Designing a nanobody against ClpS

ClpS is a bacterial adapter protein that delivers substrates to an ATP-dependent Clp protease. The site considered here was a mostly helical surface mixing hydrophobic and acidic side chains. All structures and binding effects described below were inferred by computation, not observed in experiments.

The target sequence: MSSCTSCEVKDQTNTAQLPEWGKRYKVILLNDDVTTMDFVVMILLDVFLKSFDDAVELMFQIHYEGMGIAGVYVKEIAEAKQEQVRQLAAAAGFPLRCTLMQE

The starting nanobody: QVQLVESGGGLVQAGGSLRLSCAASGRTDNIIILGWFRQAPGKERDIVAAILGSLGTSYYADSVKGRFTISRDNAKNTVYLQMNSLKPEDTAVYYCNALRYLPGERSYENSWGQGTQVTVSS

Residues are numbered sequentially along each chain, without an antibody numbering scheme. At the start, the nanobody's CDR2 loop lay against target D38, F39 and M42, while CDR3 reached target M37, F60, H63 and Y64. Several hydrophobic binder residues surrounded target F52. Each candidate made one replacement in the best design so far, called the reference.

The first candidate, L55G, removed a CDR2 side chain that rested on target D38 and F39. It was predicted to bind worse than the reference. No reliable bound arrangement emerged, but glycine probably gave up useful packing and loosened the loop.

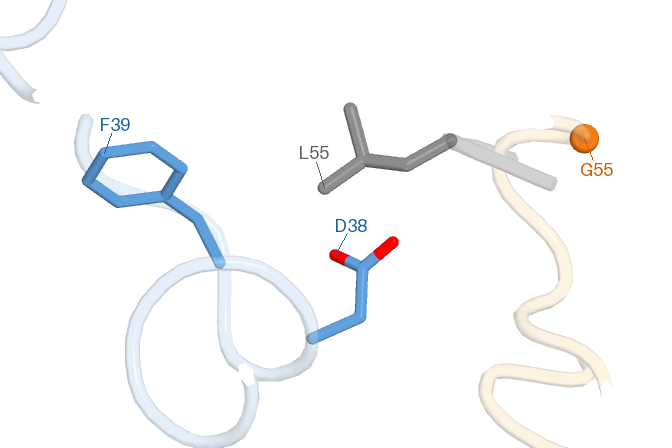
L55G laid onto the earlier design's pose near target D38 and F39, with the old side chain in gray, the new residue in orange and the target in blue. Throughout, dashed lines are the polar contacts of just the one model drawn; only those that persist from model to model count as bonds in the text.

Y59I replaced the CDR2 tyrosine that touched target L45 and F52. Predicted binding was worse, and the nanobody could not be placed with confidence. Isoleucine is hydrophobic, but it may have lacked the reach and flat face of the ring.

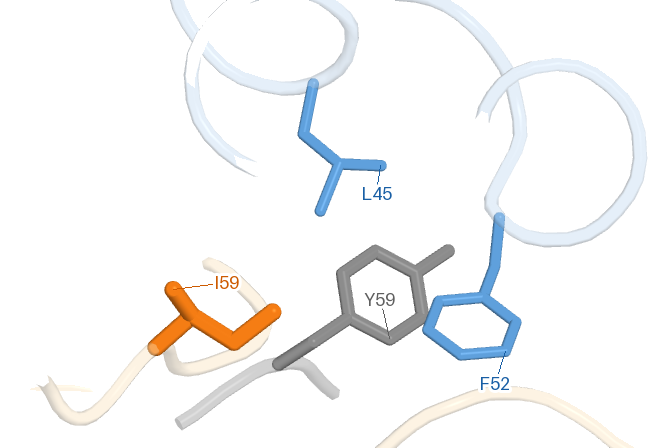
Y59I beside target L45 and F52.

Y59L put leucine in place of the same tyrosine, next to target L45 and F52. This too was predicted to bind worse, with an uncertain pose. Two differently branched side chains faring alike suggested that hydrophobicity alone was insufficient, and Y59 stayed.

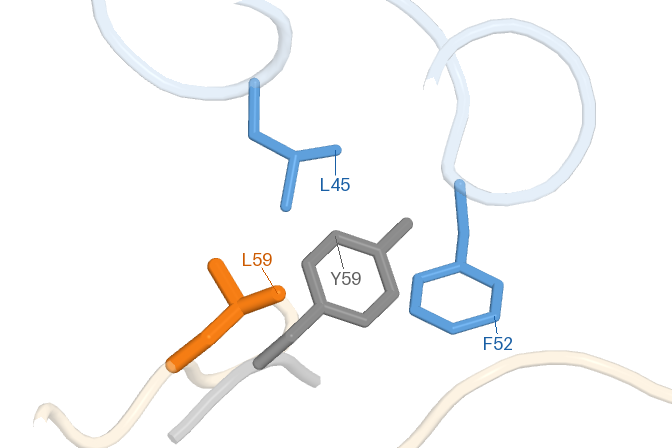
Y59L beside target L45 and F52.

In CDR3, G104E replaced a glycine that had no steady contact with ClpS. The candidate was predicted to bind better and became the reference. The glutamate made no steady contact either, so the contacts did not explain the gain.

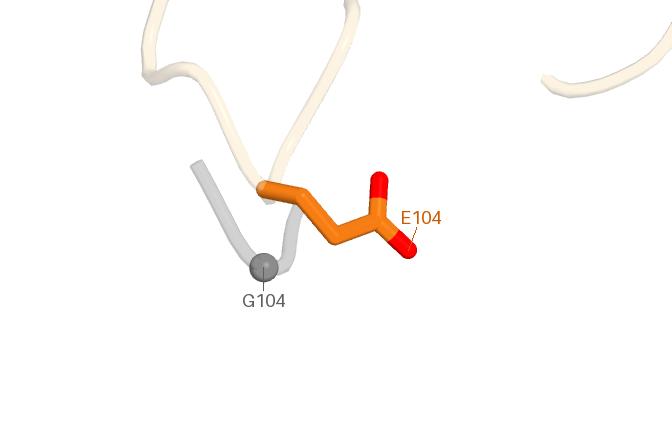
G104E, with no target residue close enough to be drawn.

L52I rearranged the branching of a CDR2 side chain that sat against target M42. The prediction was for far worse binding, and no dependable pose was found. Isoleucine branches closer to the backbone than leucine, which may have crowded a closely fitted spot.

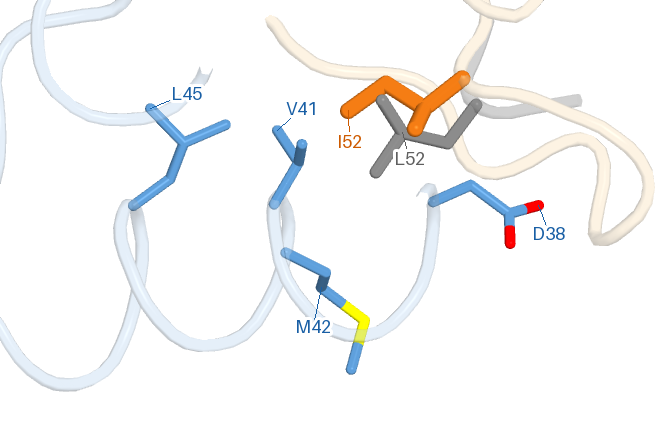
L52I among target D38, V41, M42 and L45.

Y101F took the hydroxyl off a CDR3 tyrosine that touched target M37 and H63 and hydrogen-bonded to the latter. It was predicted to bind worse. The phenylalanine contacted target M37, F60 and H63, but the hydrogen bond was gone, and binder I32 lost a contact with target D38. Either loss could have contributed.

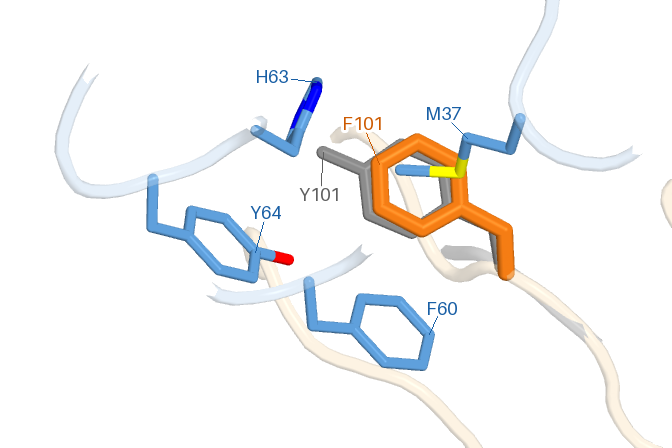
Y101F among target M37, F60, H63 and Y64.

I33V shortened a CDR1 residue lying against target V41 and F52. Modelled binding worsened, leaving the bound position unclear. Valine is only one carbon smaller, so this hydrophobic patch may have needed the full length of isoleucine.

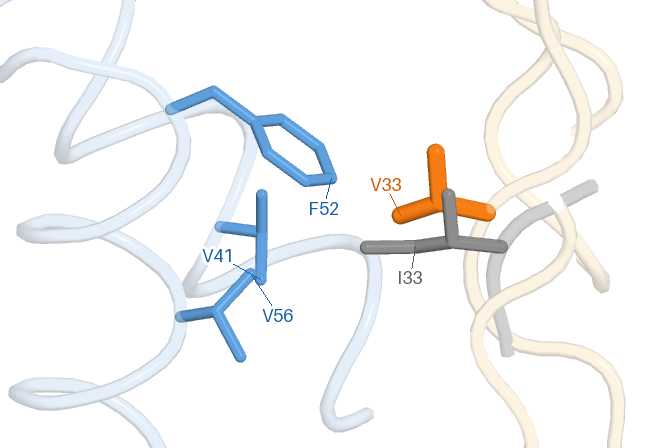
I33V near target V41, F52 and V56.

G53V added a side chain to a CDR2 glycine that only grazed target D38. This candidate was predicted to bind far better, and V53 joined E104 in the reference. The valine's backbone hydrogen-bonded to target D38, and binder L52 gained a contact with that aspartate. Since the new bond came from the backbone, valine probably helped by restricting the loop to a suitable shape.

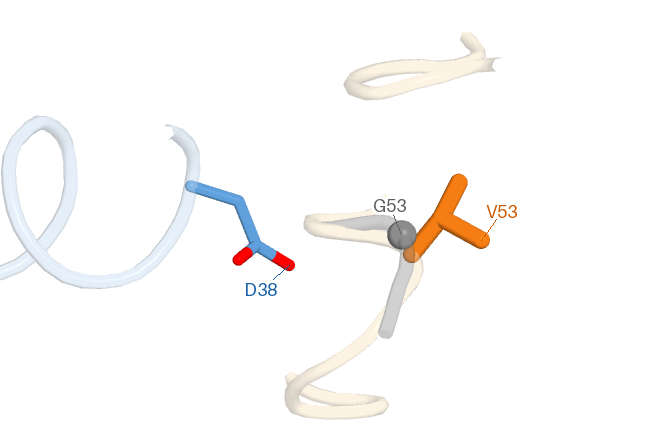
G53V next to target D38.

S54F replaced the neighboring serine, which hydrogen-bonded to target T36 and D38 and also reached D38 through its backbone. Predicted binding was about the same, so the reference stood. The ring leaned on target T36 and the backbone bond survived. Binder I33, L55 and Y108 gained contacts with target D38, F94 and V56, respectively, while binder I47 and A50 lost target F52, and L55 lost target M42. The gains and losses may have cancelled.

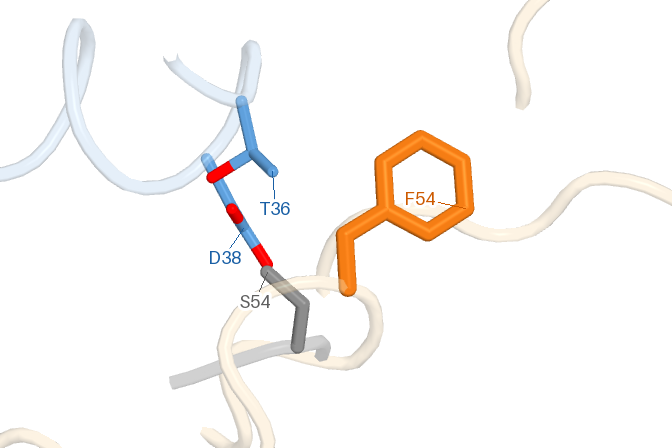
S54F beside target T36 and D38.

Y108R exchanged a CDR3 tyrosine resting on target F60 for arginine. It was predicted to bind far better and was carried forward with V53 and E104. The arginine kept the F60 contact and formed a salt bridge with target E57. It likely suited this spot because its long stem could cover a hydrophobic surface while its positive tip met a nearby acid.

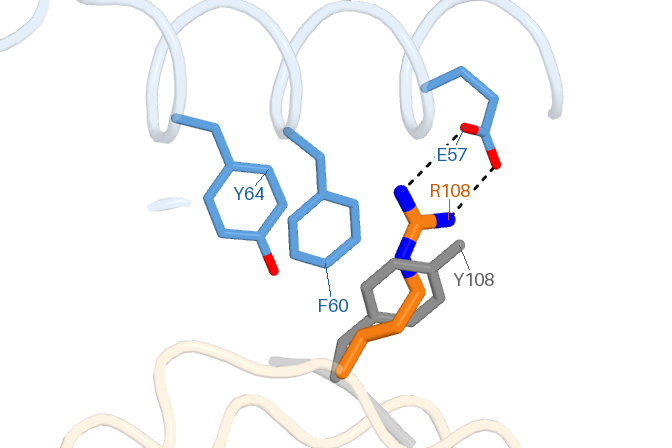
Y108R near target E57, F60 and Y64.

L55G was then tried in this new reference, where the leucine touched target D38, F39 and M42 and made a backbone hydrogen bond to D38. Predicted binding was far worse, again without a trustworthy pose. The improvements elsewhere apparently had not made this side chain dispensable.

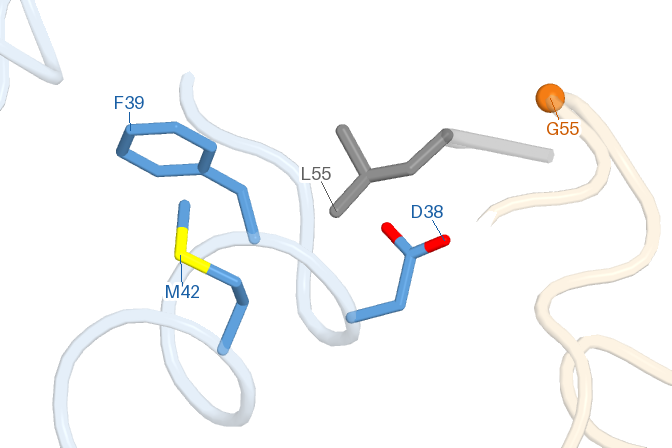
L55G laid onto the earlier design's pose near target D38, F39 and M42.

S54G removed the serine side chain that hydrogen-bonded to target T36 and D38. The binding prediction hardly moved, and serine was retained. Glycine kept its own backbone bond to D38, although binder V53 lost its bond to that residue. As with phenylalanine, the serine hydroxyl appeared to be optional.

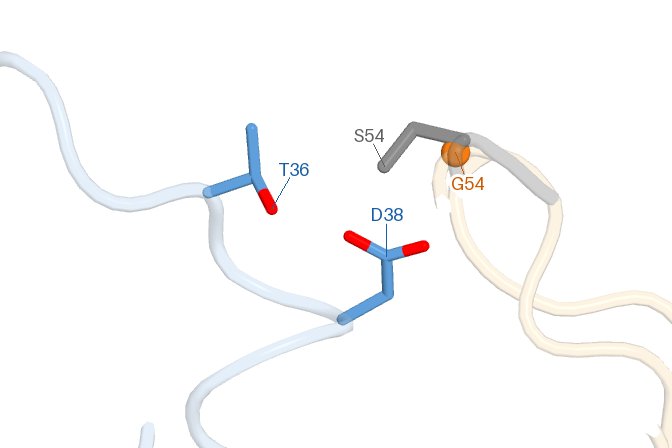
S54G beside target T36 and D38.

Y101F returned, with the tyrosine now touching target M37, F60, H63 and Y64 and still hydrogen-bonded to H63. This time it was predicted to bind about as well as the reference, which stayed in place. The ring kept all four packing contacts without the hydrogen bond. The hydroxyl may have mattered less in the improved interface, a reminder that a replacement's effect can depend on the rest of the design.

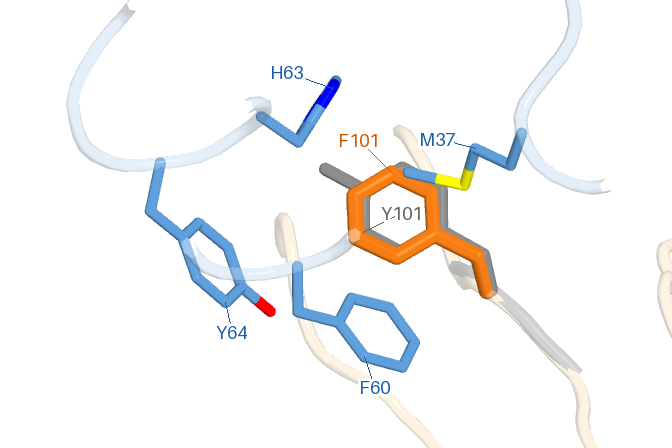
Y101F with target M37, F60, H63 and Y64.

L55M put flexible methionine where leucine had contacted target D38, F39 and M42. Computed binding was essentially unchanged, and the replacement was not kept. Methionine preserved the backbone bond and the packing on D38 and F39, which seemed sufficient even though it lost M42 and binder R106 no longer packed against target Y64.

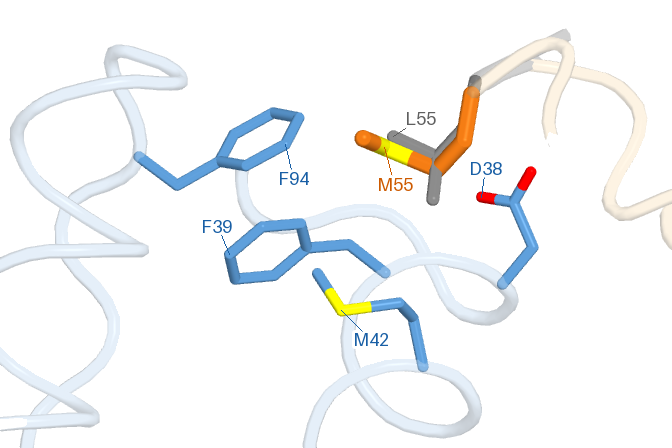
L55M near target D38, F39, M42 and F94.

In CDR1, I32N swapped the isoleucine on target M37 for polar asparagine. The candidate was predicted to bind far worse. The nanobody shifted, leaving the asparagine just brushing target D38. Binder A50 and Y59 lost target F52, and binder S54 lost its hydrogen bond to target T36. The hydrophobic contact with M37 had probably helped position the wider interface.

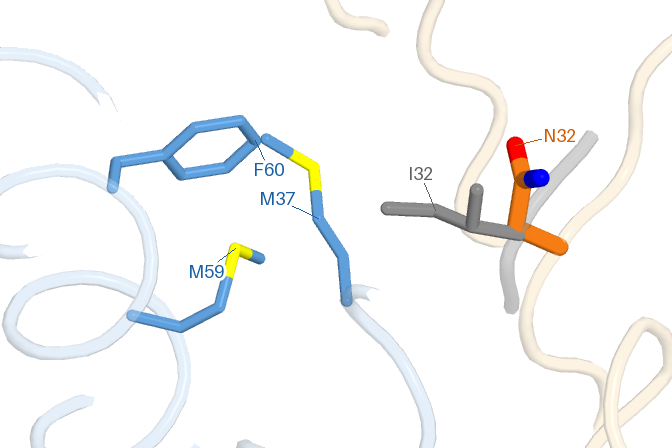
I32N near target M37, M59 and F60.

L55I changed the branching of the leucine against target D38, F39 and M42. It was predicted to bind much like the reference and was not adopted. Isoleucine kept all three contacts and the backbone bond, suggesting more freedom of shape here than at binder position 52.

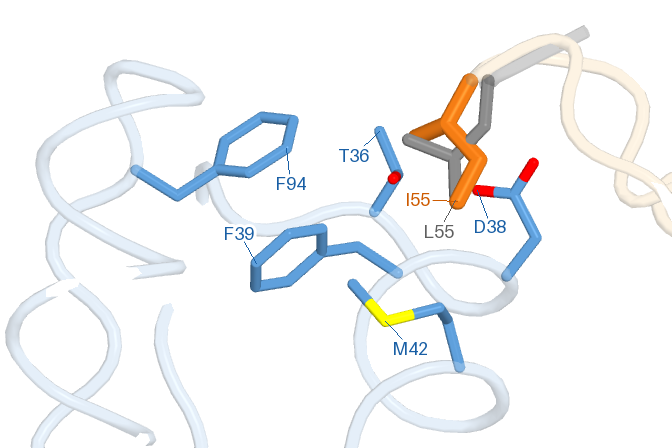
L55I among target T36, D38, F39, M42 and F94.

S54T added a methyl group to the serine bonded to target T36 and D38. Predicted binding stayed level, so serine remained. Threonine packed against T36 and kept the backbone bond to D38, but made neither side-chain hydrogen bond. That backbone bond persisted in every variant at this position, which may explain the tolerance.

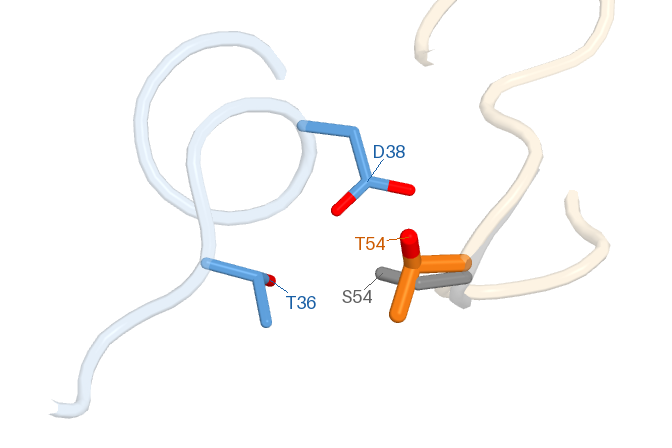
S54T beside target T36 and D38.

L55V shortened the leucine that touched target D38, F39 and M42. The prediction showed no real difference in binding, and the reference was kept. Valine lost M42 but held the backbone bond and the packing on D38 and F39. Along with methionine and isoleucine, and unlike glycine, it seemed to supply enough hydrophobic bulk.

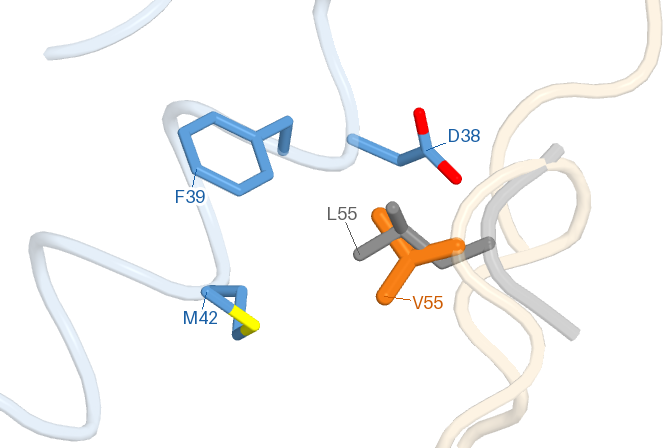
L55V near target D38, F39 and M42.

The best design overall carried G53V, G104E and Y108R. It was predicted to bind far better than the starting nanobody, with a confidently modelled interface.

Its sequence: QVQLVESGGGLVQAGGSLRLSCAASGRTDNIIILGWFRQAPGKERDIVAAILVSLGTSYYADSVKGRFTISRDNAKNTVYLQMNSLKPEDTAVYYCNALRYLPEERSRENSWGQGTQVTVSS

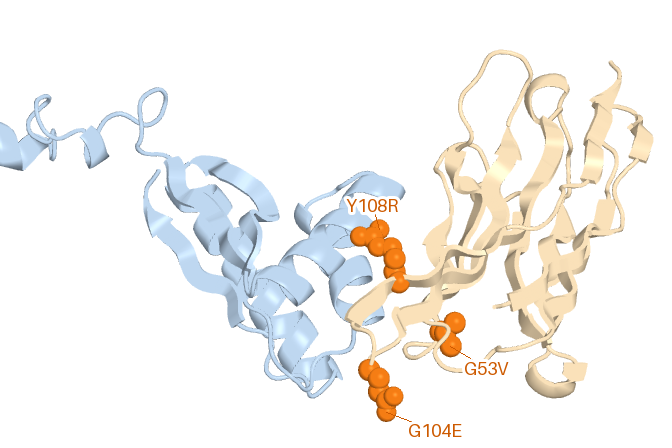
The whole final complex, with ClpS in pale blue, the nanobody in pale orange and the side chains from G53V, G104E and Y108R as orange spheres.

Against ClpS, the predictions favored well-fitted hydrophobic side chains: binder I32 on target M37, I33 on target V41 and F52, L52 on target M42, and aromatic Y59 on target L45 and F52. Binder F37, I47 and A50 completed the cluster around F52, though they were never varied. Target D38 was best met by backbone hydrogen bonds from binder positions 53 to 55, with valine at 53, considerable freedom at 54, and leucine, isoleucine, methionine or valine at 55.

In CDR3, the favored design had an aromatic ring at 101, arginine at 108 to span target F60 and E57, and glutamate at 104 for reasons that remained unclear. The predictions argued against glycine at binder position 55, polar asparagine at 32, a shorter side chain at 33, branching near the backbone at 52, and trading the ring at 59 for an aliphatic chain.